Engineer: The target is the FeS cluster biogenesis domain-containing protein from Bacillales.

Target sequence: MIVKVTKEAVERIASTDKPIRINGELVGGCGMNVEYALWWDTQGPEDEVYQVDSLTFLIDRETIAYIGSDVLTIDYRAQQGFRMVTPQQILAYGLQLKERWT

Starting nanobody: QVQLQESGGGLVQAGGSLRLSCAASGTTFNIRTSGWYRQAPGKEREFVATINTEGGTIYADSVKGRFTISRDNAKNTVYLQMNSLKPEDTAVYYCAVKKYLSADSPAYRRYWGQGTQVTVSS

Computed backbone of the complex, before any changes:
């Protein structure tokens, strides 16, 4: 999988050396409904690591299977917040970049 | 805080079947996702299947149509039915759960079992 980030998204991400986790949770019992979230995190052993310019994204292999696309773009729109976009669809919008809850 | 015990592994001929079990004990509340992973010698651990509390499932492409994940909520147990086994399925199989911090939180801790060996001979 290739991860891209738009200029708009880069401008909204604080300048830091912390990685950004892209997380998906499978919800509901019928069809594939996934709730996505973004938060600052540290790498775990199941993570794939994506270096995009000065940013580091962490995506575990389970979430990669949920995304199911060769390309993922992290975007930002003033009226929608952060968005997760593939060539086929918008996977999520209205996302906020948060601190990890423990 | 959560203990996971896999069972049901073993040696089987190609084309055969096995059923793995993963029993959870300890503080099992807020577990919303359970799954199976596997690791062959010299390879990275790979995702196999996941199931949520409502019966939603997803599978790795390499096992679709051959493997079925299921759960028994009353027993806190997750199963992996493995059919049409191939030598390439030989690995240590691990179950894992995500225990969330609260019902509304996206944040979780992942817990792992000790693993069970599956060996598929040609």
């Amino acid at each position: 999988m290739i991860v891209k980030v738009t200029k708009e998204a880069v401008e909204r991400i604080a300048s830091t050396d912390k990685p950004i986790r892209i997380n998906g949770e499978l919800v509901g019992g019928c069809g594939m409904n996934v709730e996505y979230a973004l938060w600052w995190d540290t790498q775990g052993p199941e993570d794939e690591v994506y270096q995009v310019d000065s940013l580091t994204f962490l995506i575990d292999r389970e979430t990669i299977a949920y995304i199911g696309s060769d390309v993922l773009t992290i975007d930002y729109r003033a009226q929608q917040g952060f968005r997760m976009v593939t060539p086929q669809q918008i996977l999520a919008y209205g996302l906020q970049l948060k601190e990890r809850w423990t | 805080q959560v203990q996971l015990q896999e069972s049901g592994g073993g040696l089987v001929q190609a084309g055969g079947s096995l059923r793995l079990s993963c029993a959870a004990s300890g503080t099992t509340f807020n577990i919303r996702t359970s799954g199976w992973y596997r690791q062959a010698p010299g390879k990275e651990r790979e995702f196999v299947a996941t199931i949520n509390t409502e019966g939603g499932t997803i599978y790795a492409d390499s096992v679709k149509g051959r493997f079925t994940i299921s759960r028994d909520n009353a027993k806190n147990t997750v199963y992996l039915q493995m059919n049409s086994l191939k030598p390439e399925d030989t690995a240590v199989y691990y179950c894992a759960v995500k225990k969330y911090l609260s019902a509304d939180s996206p944040a979780y801790r992942r817990y792992w079992g000790q693993g069970t060996q599956v060996t598929v001979s040609s």

Analyst: Every structure and binding outcome here is computed, not measured.

Engineer: The first step is Y100I/L101I/P106V, in the binder's CDR3. What happens?

Analyst: It is predicted to bind far worse. Originally, binder Y100 rests against target E25, L101 against target W101 and T102, and P106 against target A37, W39 and W101. The variant has no reliable pose, so the damage cannot be traced to one replacement.

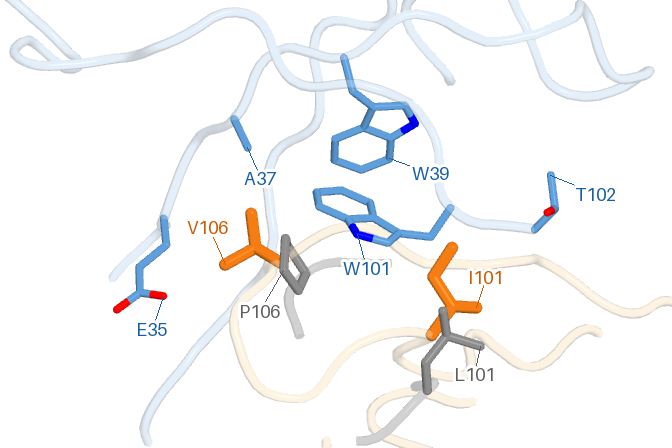
P106V and L101I near target W39, W101 and T102, with old side chains gray, new ones orange and target residues blue. Here and below, any dashes link polar atoms that lie close in one sampled model; some don't hold up in repeat predictions, and the text doesn't count them.

Engineer: Back on the starting design, what about N52L/E54P/Y108L?

Analyst: This is expected to hurt badly. In CDR2, N52 and E54 hydrogen-bond to the target backbone around G28, while binder Y108 bonds to target N23 and D60. The new side chains cannot form such bonds, which may explain why no clear pose emerges.

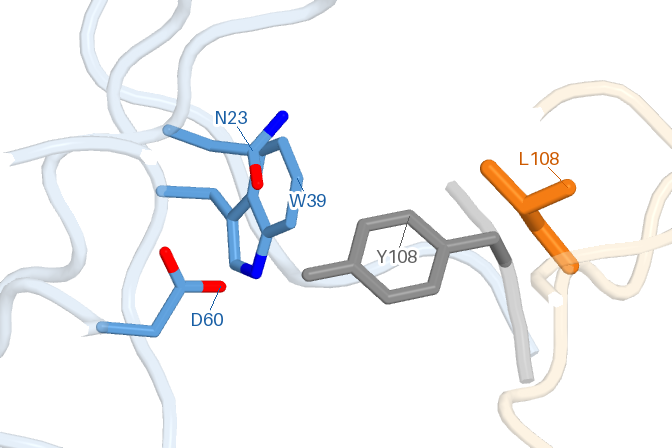
Y108L overlaid on the earlier pose, beside target N23, W39 and D60.

Engineer: And R32Y/N52L/I58V?

Analyst: A much weaker binder is expected, of uncertain placement. Tyrosine cannot keep the salt bridge from CDR1's R32 to target E25, leucine lacks N52's bonding amide, and valine trims a side chain lying on target M32, A65 and Y66. Any of these could matter.

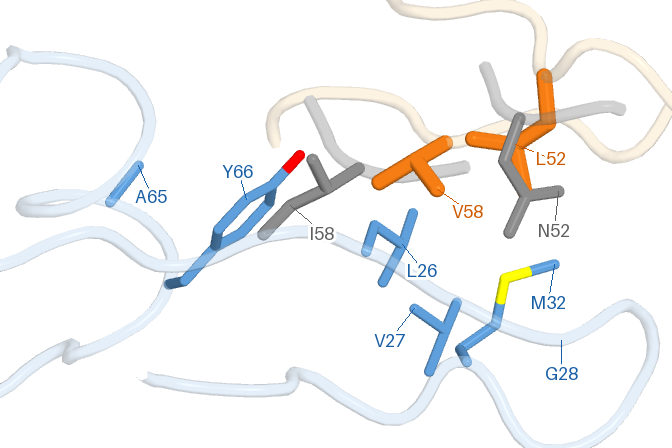
I58V and N52L with target L26, G28, M32 and Y66.

Engineer: What does I58A do alone?

Analyst: It is predicted to bind better and becomes the best design so far. Alanine keeps target M32 and Y66 and trades A65 for L26. Binder T50 gains a hydrogen bond to target Y66, T57 a backbone bond to target G31, and R45 a salt bridge to target E46, although CDR3 gives up some contact. The smaller side chain probably lets CDR2 settle closer.

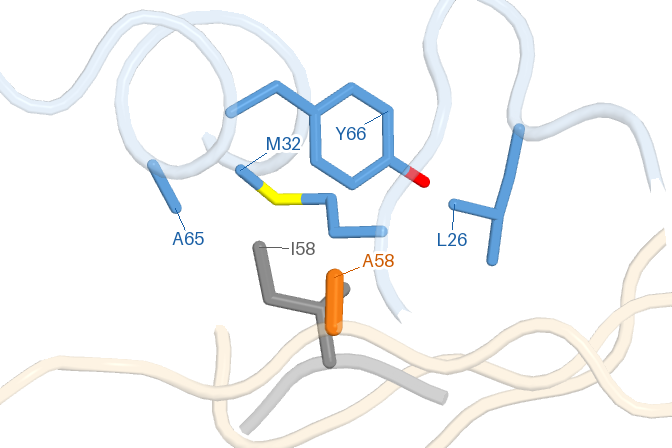
I58A among target L26, M32, A65 and Y66.

Engineer: Building on that, T33L/T57P/S105R?

Analyst: Predicted binding is far worse. Binder L33 reaches target E62 and R105 bonds to the backbone of target W101 and T102, but position 57 loses its backbone bond to target G31. Proline lacks an amide hydrogen and constrains the chain, making it a plausible but unproven cause.

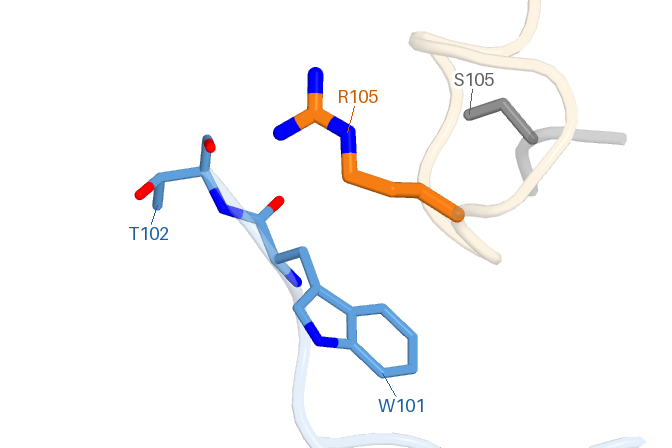
S105R beside target W101 and T102.

Engineer: How about just T50D?

Analyst: It is expected to hurt greatly. The threonine hydrogen-bonds to target Y66, and with aspartate the complex cannot be placed reliably. A negative charge near target E62 might be unwelcome in this version of the binder, but the contacts do not settle it.

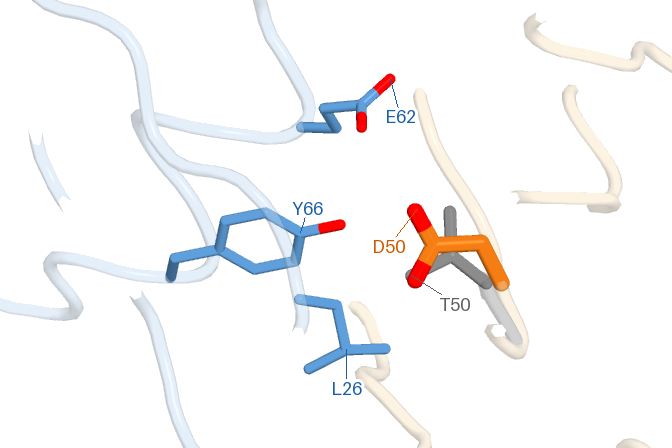
T50D overlaid on the earlier pose, near target L26, E62 and Y66.

Engineer: What does E54Y give?

Analyst: A weaker binder is expected. Tyrosine still lies against target G28 but loses glutamate's hydrogen bond to that backbone, and the bonds from binder T50 and T57 also disappear. This glycine-rich target loop seems to reward hydrogen bonding over bulk.

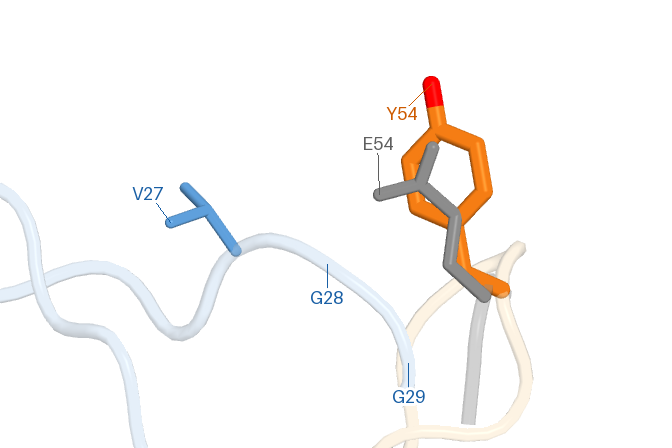
E54Y beside target V27, G28 and G29.

Engineer: And S105G, in CDR3?

Analyst: Predicted binding is about the same, so it is not kept. Serine has no consistent contact, and glycine only grazes target W101. Binder L101 loses its contact with target T102 at little apparent cost.

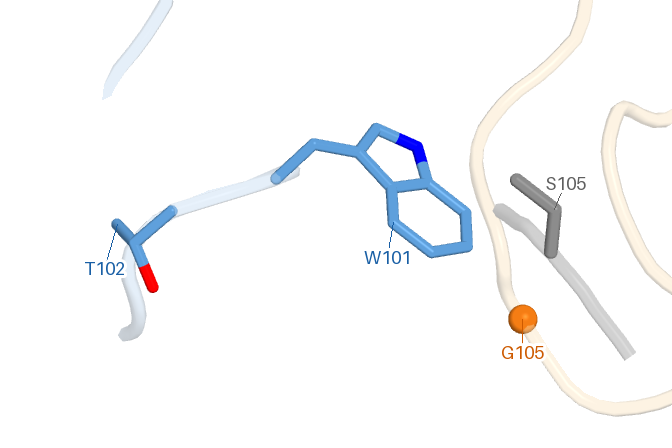
S105G near target W101 and T102.

Engineer: What about G56R, in CDR2?

Analyst: That is predicted to bind worse. Glycine's backbone bond to target G28 gives way to a bond from arginine to target G31. Despite gains in CDR3, binder N52 loses its bond to target G28 and T50 its bond to target Y66, suggesting that the long side chain disturbs the fit.

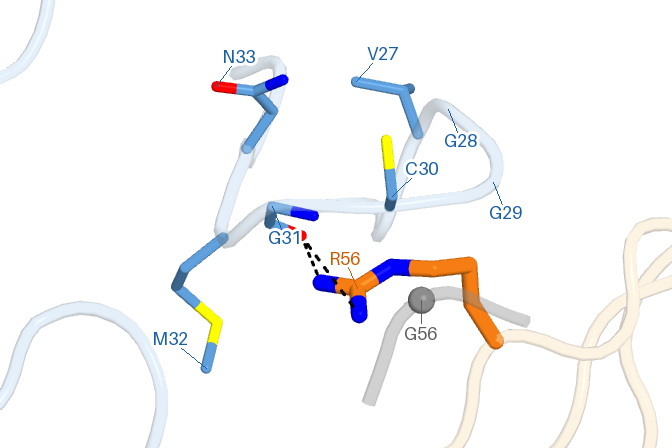
G56R along target residues V27 to N33.

Engineer: How does N52D/E54D/Y108F fare?

Analyst: It is expected to be a far weaker binder, and its pose is unresolved. Aspartate removes the donor with which N52 can bond to the target backbone, and shortens position 54's reach toward target G28. Binder Y108, now only brushing target D60 and R100, loses its hydroxyl. These effects cannot be separated.

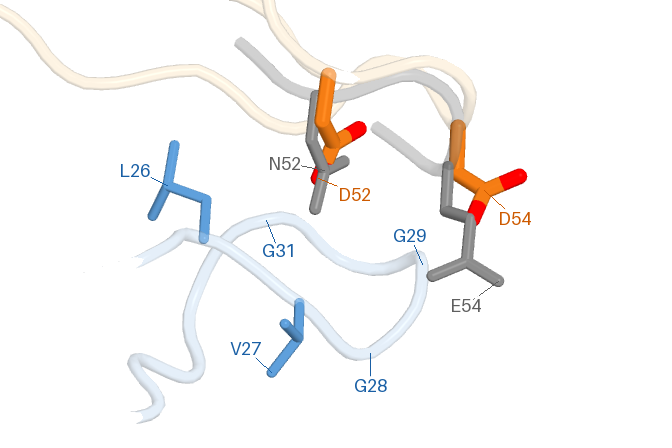
N52D and E54D near target L26, G28 and G31.

Engineer: And I51V/A58V/Y108H?

Analyst: This step is expected to hurt. Binder positions 51 and 108 make little contact before or after. V58 touches target L26, M32 and Y66 just as alanine does, but the hydrogen bonds from binder T50 and T57 vanish. Valine may hold CDR2 farther out, though it is not isolated here.

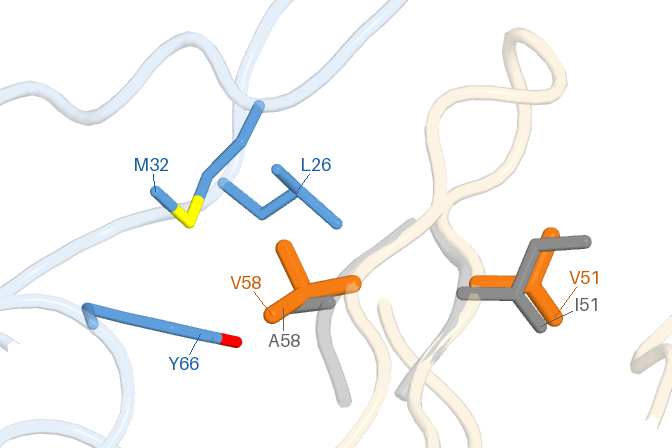
A58V and I51V with target L26, M32 and Y66.

Engineer: What comes of F29S/T50D/S105G?

Analyst: It is expected to be a stronger binder and is now the best design so far. D50 keeps the hydrogen bond to target Y66 and also presses against that residue. Binder K98 adds a salt bridge to target D60, while R45 loses its bridge to target E46. G105 only grazes target W101, and CDR1 position 29 has no steady contact either way.

Alone, T50D is predicted to hurt greatly and S105G to change little, so the effect appears to depend on context. F29S is never tried alone, and the contacts do not explain the reversal.

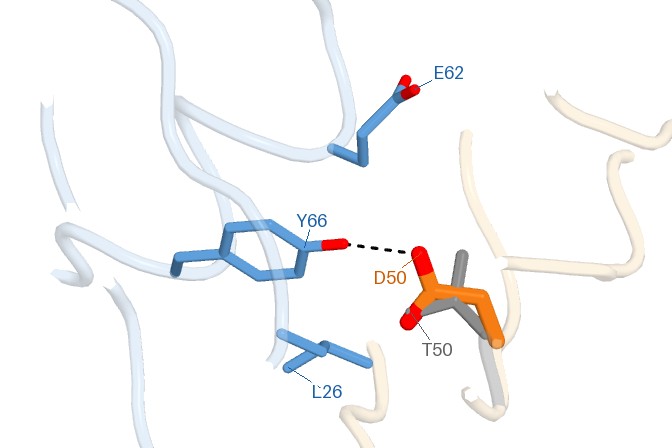
T50D beside target L26, E62 and Y66.

Engineer: With those carried forward, G56S/L101W/R110E?

Analyst: Binding is predicted to be far worse, with no dependable pose. Binder R110 forms salt bridges with target D60 and E62, so glutamate would likely turn attraction into repulsion. Serine beside the target's glycine-rich loop, or tryptophan where leucine meets target T102, could add crowding.

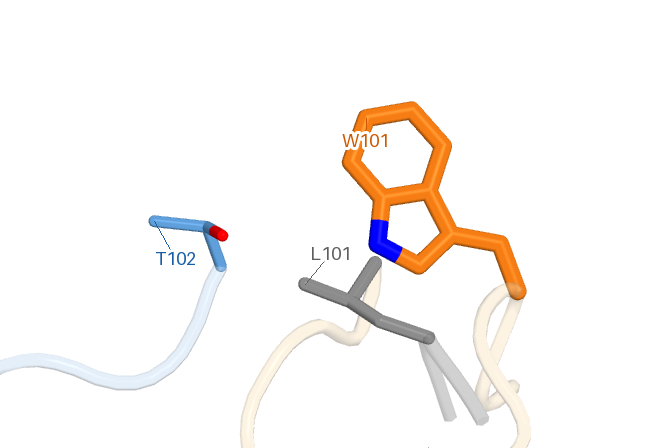
L101W overlaid on the earlier pose, near target T102.

Engineer: What about A58Y?

Analyst: It is expected to hurt severely. Alanine's methyl group nestles among target L26, M32 and Y66, where an aromatic ring probably does not fit. No trustworthy pose is available to confirm that.

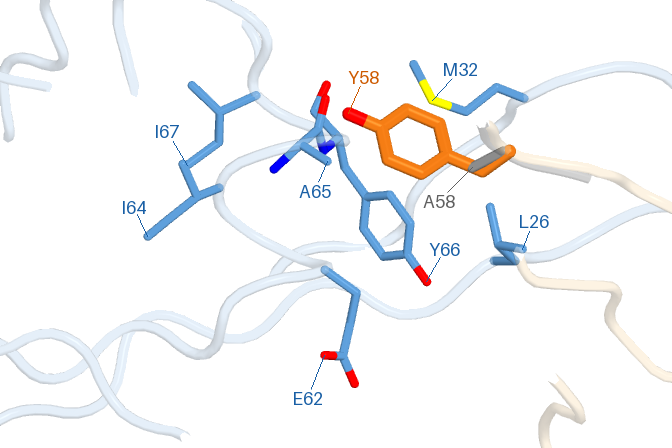
A58Y overlaid on the earlier pose, among target L26, M32, A65 and Y66.

Engineer: And D50E?

Analyst: A much weaker binder is expected, again without a settled pose. The charge is unchanged, so length is the likely problem. An extra methylene could spoil the hydrogen bond to target Y66 or bring the carboxylate closer to target E62.

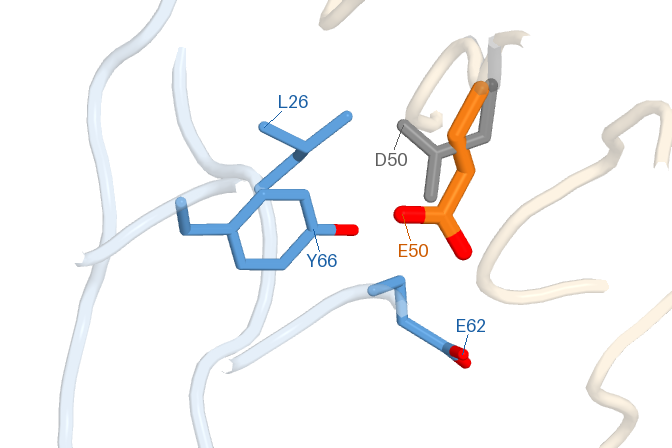
D50E overlaid on the earlier pose, near target L26, E62 and Y66.

Engineer: How does I51A/E54T/G56L do?

Analyst: It is predicted to bind far worse, and the binder shifts. Position 51 still only skims target L26. Binder L56 meets target V27, but T54 loses target G28, the backbone bonds from N52 to target G28 and T57 to target G31 break, and A58 leaves target M32. Together, the replacements seem to unseat CDR2.

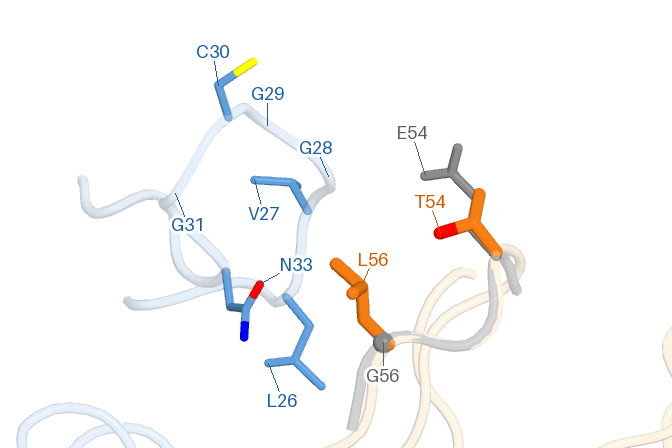
G56L and E54T along target residues L26 to G31.

Engineer: What does A58G do?

Analyst: It is expected to hurt greatly, leaving the placement uncertain. Glycine removes the methyl that touches target L26, M32 and Y66, and may loosen the backbone. Since isoleucine and tyrosine also trail alanine, this spot apparently needs a small side chain.

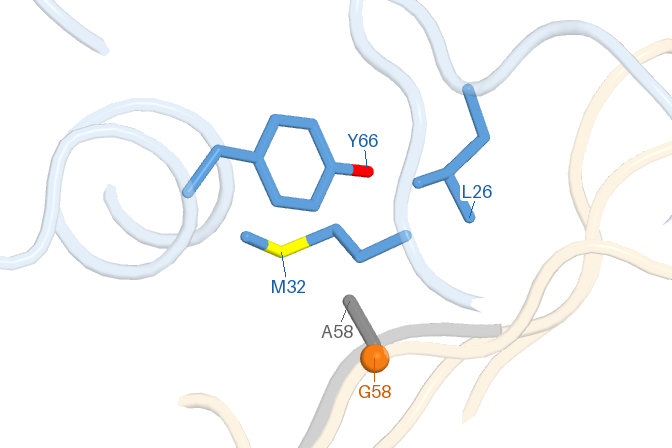
A58G overlaid on the earlier pose, among target L26, M32 and Y66.

Engineer: Which design is best overall?

Analyst: The one carrying F29S/T50D/I58A/S105G, which is predicted to bind far better than the start and has a confidently modelled interface.

Final sequence: QVQLQESGGGLVQAGGSLRLSCAASGTTSNIRTSGWYRQAPGKEREFVADINTEGGTAYADSVKGRFTISRDNAKNTVYLQMNSLKPEDTAVYYCAVKKYLSADGPAYRRYWGQGTQVTVSS

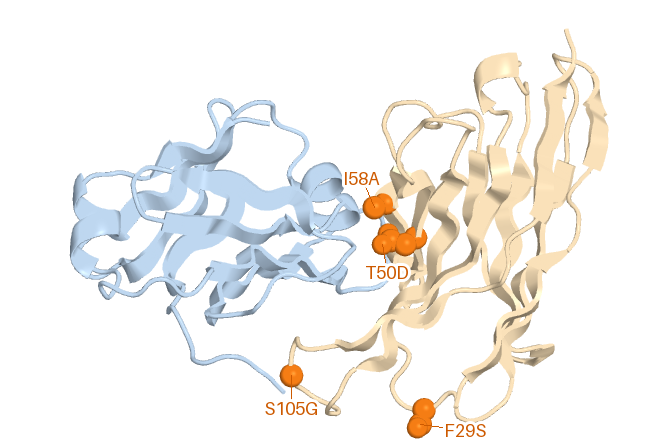
The whole final complex, with the target pale blue, the binder pale orange and side chains that differ from the start as orange spheres.

Engineer: So what does this target want from a binder?

Analyst: The predictions favor a compact CDR2. Alanine at 58 fits against target L26, M32 and Y66, while binder N52, E54 and T57 hydrogen-bond to the backbone of the target's L26 to G31 stretch, with glycine kept at 56. Position 50 suits a short hydrogen-bonding partner for target Y66, though aspartate is favored only alongside F29S/S105G.

Elsewhere, the modelled interface pairs opposite charges: binder K98 and R110 with target D60 and E62, R32 with target E25, and framework E44 with target R61. Binder Y37 and Y108 add hydrogen bonds to the acidic patch, F47 covers the target helix, and P106 lies against target W39 and W101.

The predictions argue against bulk at binder positions 54, 56 and 58, glycine at 58 and glutamate at 50. Proline at 57, replacing N52 and reversing R110's charge also look risky, though that evidence comes only from combined replacements.